# Fitting a minibinder around the tryptophan and cysteine loop of a glutaredoxin

An exposed tryptophan stood out at this site on a bacterial glutaredoxin, across from a cysteine-bearing loop and a pair of phenylalanines. The binder was a helical protein of 94 residues. Nobody measured binding here: every structure and outcome came from computer prediction.

Target sequence: MKDNYIYCSDTCPFCQRAYQLLEKRGVSFKKRHVKTQNDWDEVAEKTNRNTVPQIFINGTHIGGFDDLVAADQSGKLSKILNG

Starting binder: SPNYSLEERIAIIVLYGSDEFVKEVEEHAKQGINPFRLFGPDDIKDIKDISPEIRKEGEEKAKKKGYKSEEEFENSPEFKKQFKKLKKLIKKVL

Structure prediction before any mutation:
Amino acid sequence: MKDNYIYCSDTCPFCQRAYQLLEKRGVSFKKRHVKTQNDWDEVAEKTNRNTVPQIFINGTHIGGFDDLVAADQSGKLSKILNG
Amino acid sequence: SPNYSLEERIAIIVLYGSDEFVKEVEEHAKQGINPFRLFGPDDIKDIKDISPEIRKEGEEKAKKKGYKSEEEFENSPEFKKQFKKLKKLIKKVL
């Protein structure tokens, strides 16, 4: 089973909203908290991005919060979850 | 849009978040880590990119602090002091 996880900070409003969206859709996920420079280096290496949140669903990098919203609204998120 | 510098835009967006978020941004900046990385959108270039939901969070923050409005909070000595501090810290790491 592929992992769902988010590079995140719990105080970040966009991360909180990403959590809420996934929870509302019944999606479980792990938090990979980003606090140190090594954590930020990992985000850059895995995503070629430099912000949180960065969301992975079933091994697919969805992107940041705006990308998650777009995937949810288009039905792409449901397809990735059910695929 | 107002003529804010980049560090001013970031500081304002941060101050609409929780006090815990403000503290985390300050701690990132003190470590030399660009606090822009703590924003949800990958590319916030202008204050007008603040979503209605974040503006609503700012309104709730003002209410919890006992202000009658976001405008009253933004004009408060507390907000102005934090804004000046955050602007200085953010500028050092940009």

The tryptophan was target W40, and binder H28, I33, R37 and L38 gathered around it. Binder helix 2 ran past target S9 to P13, while helices 3 and 4 reached target F14 and R17. Each candidate was built from the best design so far, the parent, and compared with it.

## The cysteine loop and the tryptophan

The first candidate was F21I+D42W. Binder F21 had rested against target T11, C12 and P13, and binder D42 had hydrogen-bonded to target T51. The affinity prediction came back down. The model could not place this variant reliably, so there were no new contacts to read. Isoleucine may have covered the loop less well than a flat ring, or tryptophan may have crowded its surroundings.

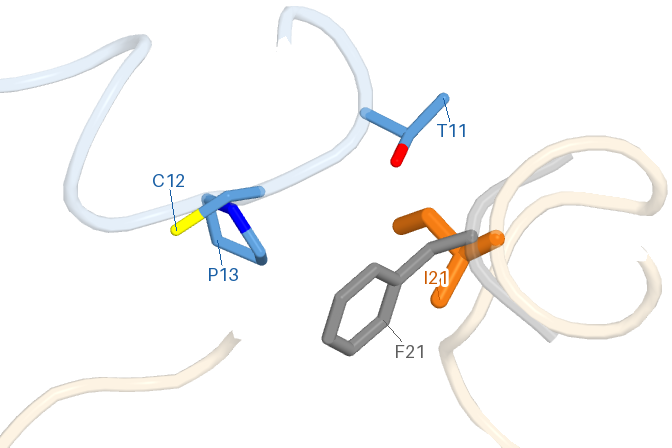
F21I beside target T11, C12 and P13, with the old side chain in gray, the new one in orange and target residues in blue. Dashes in these pictures mark polar contacts in a single prediction; only those that persist from model to model count as bonds in the text.

L38I altered a binder loop leucine that lay against target W40. In this model, it appeared to leave the binder much worse at binding the target, with no dependable docking. The two residues are isomers, so shape was the likely issue: isoleucine branches closer to the backbone, which may have spoiled the fit beside the indole ring.

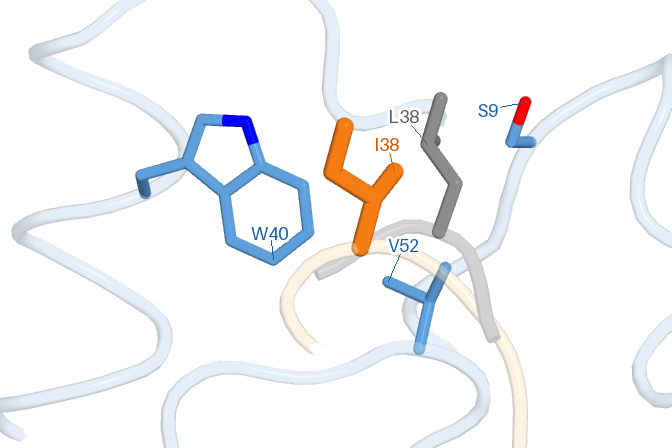
L38I with target S9, W40 and V52.

R37M replaced the neighboring arginine, which had contacted target W40 and N50 and made a backbone-to-backbone hydrogen bond with target V52. The variant's affinity was estimated to be lower than the parent's, and its placement was uncertain. Methionine can make the same backbone bond, so the loss probably involved arginine's long side chain, whose charged tip suits aromatic and polar neighbors.

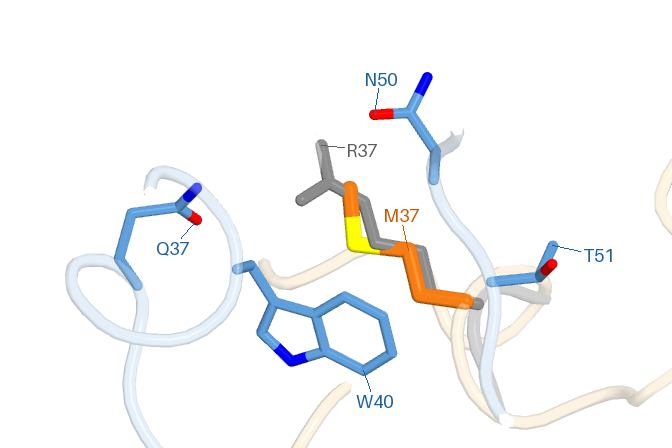
R37M among target Q37, W40, N50 and T51.

## Target F14 and the flanking polar contacts

F39M changed a binder loop residue that had only grazed target F14. Where this change was made, predicted affinity climbed, and the candidate became the parent. M39 now sat properly against target F14. A flexible, nonpolar chain could plausibly settle against that ring where a rigid phenylalanine could not.

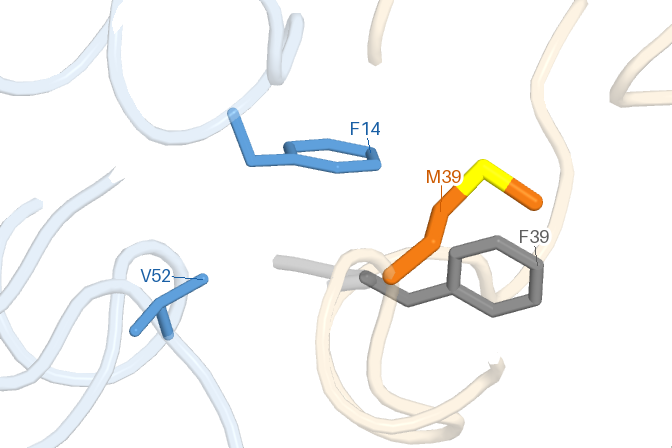
F39M near target F14 and V52.

Next came F21V+E53Y, involving the binder's ring on target T11, C12 and P13 and its salt bridge to target R17. The variant's modelled grip loosened greatly, and no trustworthy complex emerged. Valine offers less surface than phenylalanine, and tyrosine lacks the charge for a salt bridge, so either change could have contributed.

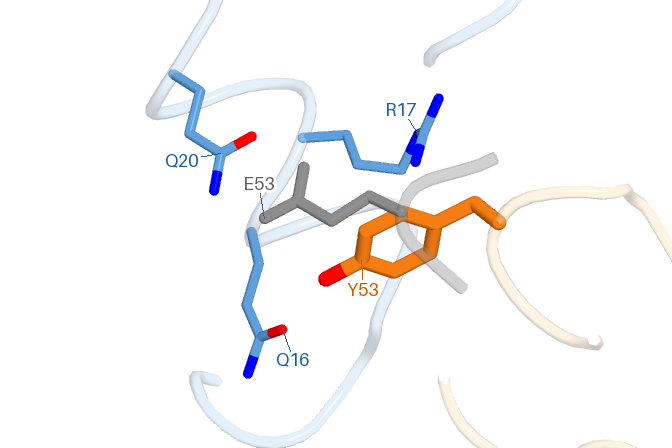
E53Y near target Q16, R17 and Q20, with the variant overlaid on the earlier design's pose.

In E24H+Q31E+R37M+K45R, binder E24 had hydrogen-bonded to target S9 and T11, and binder R37 had lain against target W40 and N50. Binder Q31 had only brushed target K35 and T36, as binder K45 had target D66. Computed affinity was sharply down, and the binding arrangement was unresolved. R37M had already been unfavorable alone, and disturbing the E24 hydrogen bonds may have added to the damage.

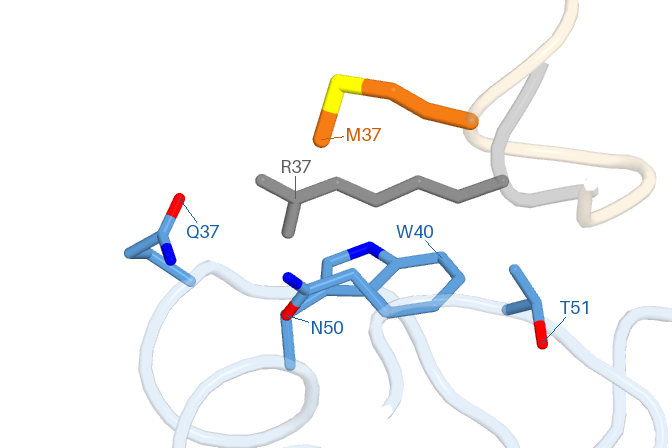
R37M, one of this candidate's changes, with target Q37, W40, N50 and T51.

E24A+K45E changed the same hydrogen-bonding glutamate and the lysine near target D66. In the model, the pair appeared to make the binder far worse at binding, and it found no convincing position. Alanine cannot accept hydrogen bonds from the hydroxyls of target S9 and T11, and E45 may have been repelled by target D66. The two effects were not separated.

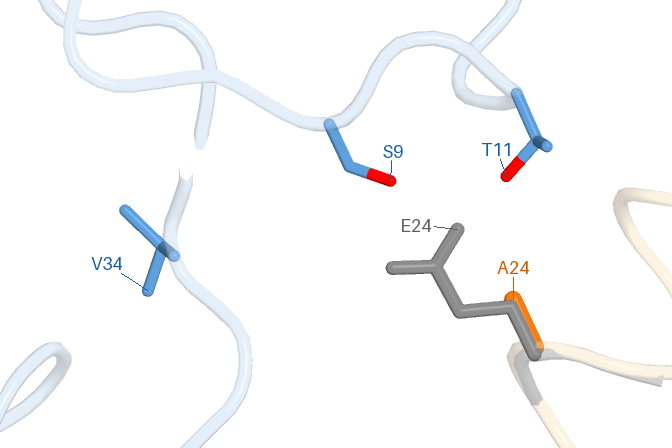
E24A beside target S9, T11 and V34.

E20Q+F21N+H28E+K45Y mostly concerned helix 2. Binder E20 had touched target T11, F21 had covered the cysteine loop, H28 had met target K35 and hydrogen-bonded to target W40, and K45 had skimmed target D66. Affinity was estimated to be far below the parent's, with no reliable geometry. Losing rings at both the cysteine loop and the tryptophan was a plausible cause, though no single change could be blamed.

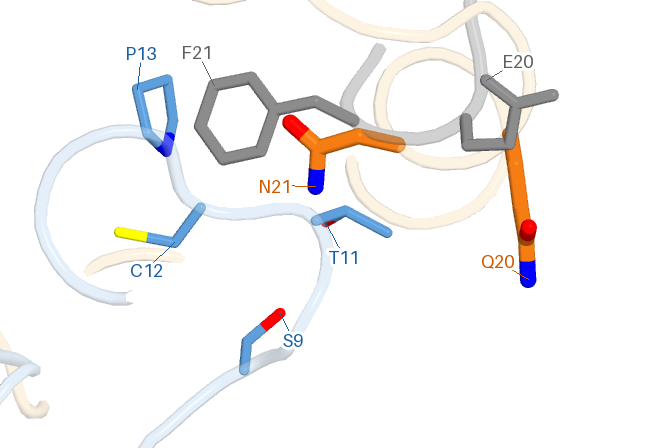
F21N and E20Q by target S9, T11, C12 and P13, with the variant superimposed on the earlier design's pose.

## Helix 3 and the scaffold behind it

I12T+D46L changed residues in binder helices 1 and 3, neither of which had made lasting contact with the target. With these changes, predicted affinity rose, and both were carried forward. T12 stayed out of the interface, but L46 nestled against target F14 and F65. Binder M39 also gained contact with target P13, and binder I47 with target F14. Presenting leucine instead of a carboxylate to those aromatic rings was the likeliest explanation, although D46L was never tried alone.

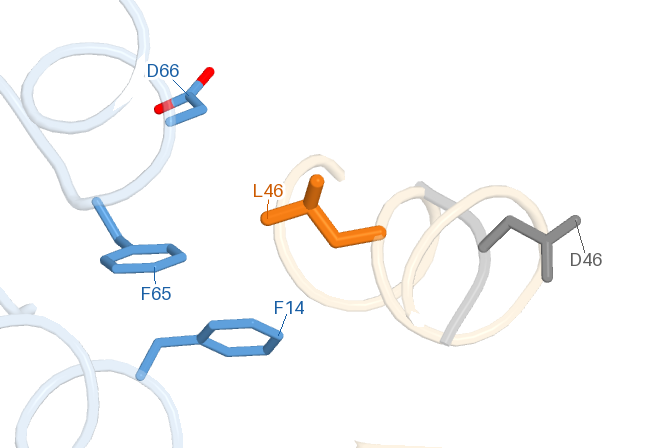
D46L facing target F14, F65 and D66.

I50V shortened a helix 3 side chain that had no consistent target contact. The modelled grip neither tightened nor loosened appreciably, so the parent stayed. Valine also remained clear of the target, and the binder apparently tolerated one less carbon there.

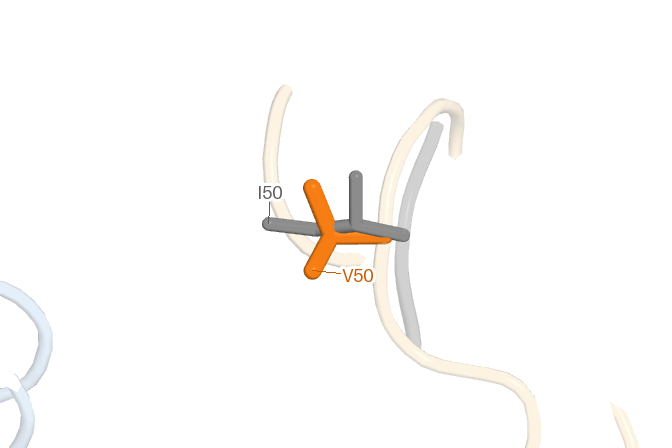
I50V, with no target residue close enough to draw.

E24A+R37L+D43N+I47M spanned the site. Binder E24 had bonded to target S9 and T11, R37 had engaged target W40, N50 and V52, and D43 and I47 had both leaned on target F14. The affinity prediction was steeply down, and the model settled on no credible complex. Positions 24 and 37 had both featured in earlier setbacks, so this result said little about D43N or I47M.

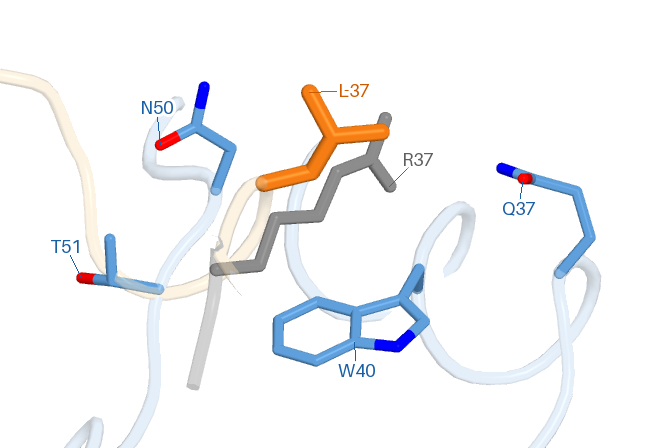
R37L with target Q37, W40, N50 and T51, the variant laid over the earlier design's pose.

V14L+V22I+I50V+E72D made conservative changes at binder positions that all lacked steady target contacts. In this model, the set appeared to leave the binder better at binding, and it became the parent. The new side chains did not engage the target either, although binder D42 now touched target D66. The contacts did not explain the gain. Subtle repacking within the binder was possible, and I50V alone had made little difference.

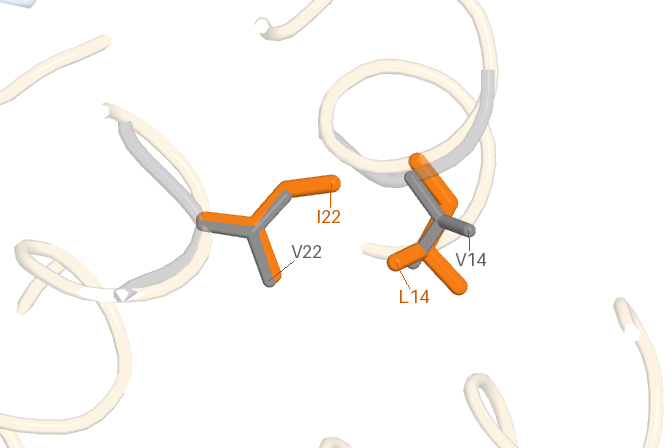
V14L and V22I in the binder, with no target residue near enough to show.

D49E+N75K altered polar residues in binder helices 3 and 5, both out of regular contact with the target. Affinity was estimated to be close to the parent's, and neither change was kept. E49 and K75 found no stable target partners, which probably explained the indifference.

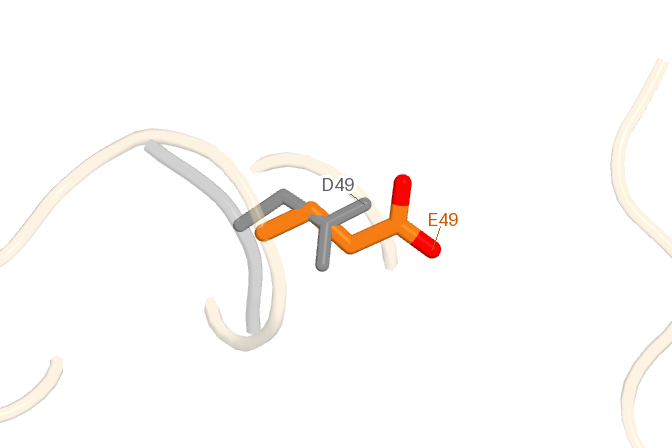
D49E, with no target residue within drawing range.

E71K+N75K added positive charge to binder helix 5, where neither original residue had held on to the target. With these changes, predicted affinity was essentially preserved, and the parent was retained. Neither lysine joined the interface, suggesting that charge mattered little on this surface.

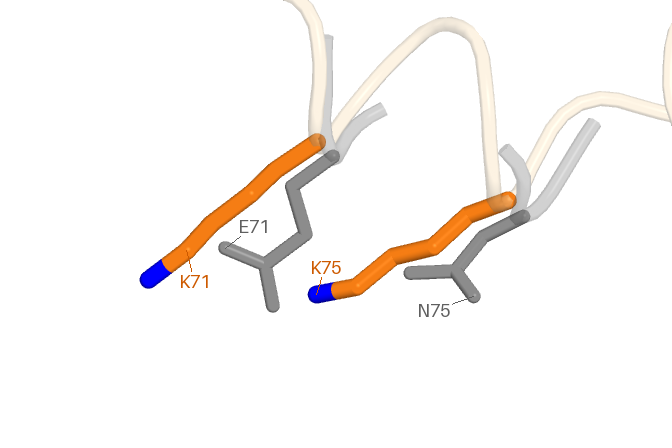
E71K and N75K, too far from the target for any of its residues to be drawn.

## The edge near target D66 and the outer helices

In S18E+Q31E+D42Y+L46F, binder S18 had lightly touched target T11, and Q31 target K35 and T36. Binder D42 had sat against the like-charged target D66, and L46 against target F14, F65 and D66. The predicted grip loosened greatly.

The binder shifted on the target. Y42 reached target F14 and F65 and hydrogen-bonded to the backbone of target V52, while F46 moved to target A70. Binder Y16 gained target F14, G40 a backbone bond to target V52, and I47 target F65. E18 and E31 made no lasting contacts. Meanwhile, binder E24 lost its bond to target S9, and H28 lost both its bond and its packing with target W40. The larger rings may have levered helix 2 out of position, at a cost the new contacts did not repay.

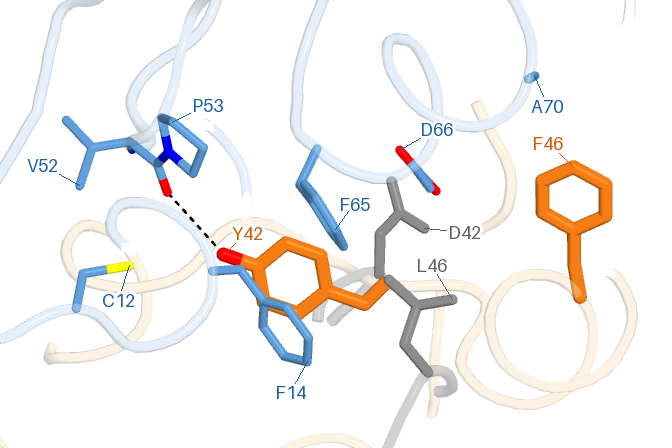
D42Y and L46F with nearby target residues, including F14, V52, F65, D66 and A70.

P77K replaced a proline in binder helix 6 that had no persistent target contact. Computed affinity came back about flat, and the change was not adopted. The lysine made no steady contact either, so this position probably had little bearing on recognition.

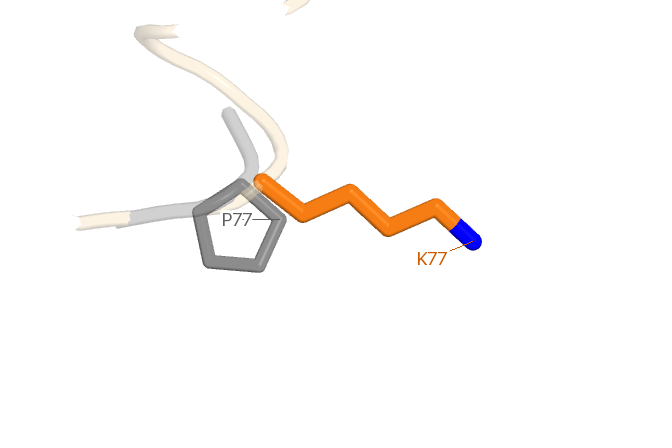
P77K, with no target residue nearby to display.

## The interface as a whole

The best design carried I12T+V14L+V22I+F39M+D46L+I50V+E72D. It was predicted to bind far better than the start, with a confidently modelled interface.

Final binder: SPNYSLEERIATILLYGSDEFIKEVEEHAKQGINPFRLMGPDDIKLIKDVSPEIRKEGEEKAKKKGYKSEEDFENSPEFKKQFKKLKKLIKKVL

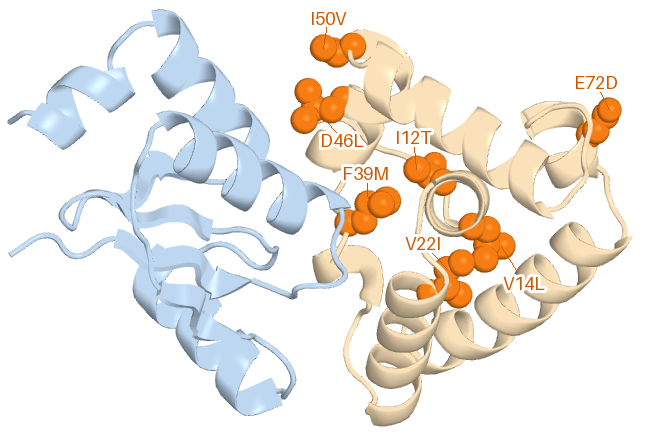
The final complex, with the target in pale blue, the binder in pale orange and side chains that differ from the start as orange spheres.

Around target W40, the predictions favored keeping binder H28, I33, R37 and L38. The clearest evidence was for arginine at 37 and leucine at 38, where single changes lowered predicted affinity. At the cysteine loop, they favored an aromatic F21 and a hydrogen-bonding E24, supported by E20, although changes at these positions came only in combinations.

The patch formed by target P13, F14 and F65 suited nonpolar, non-aromatic side chains: binder M39 and L46, backed by I47 and I54. Target R17 kept an acidic partner, binder E57 in the final model rather than E53.

The predictions argued against early side-chain branching at binder position 38, giving up the arginine at 37, and combinations that stripped helix 2 of its contacts or put large rings at 42 and 46. Charge changes away from the interface offered little. What they favored was closer nonpolar coverage of target F14 and F65, with the contacts at the tryptophan and cysteine loop left intact.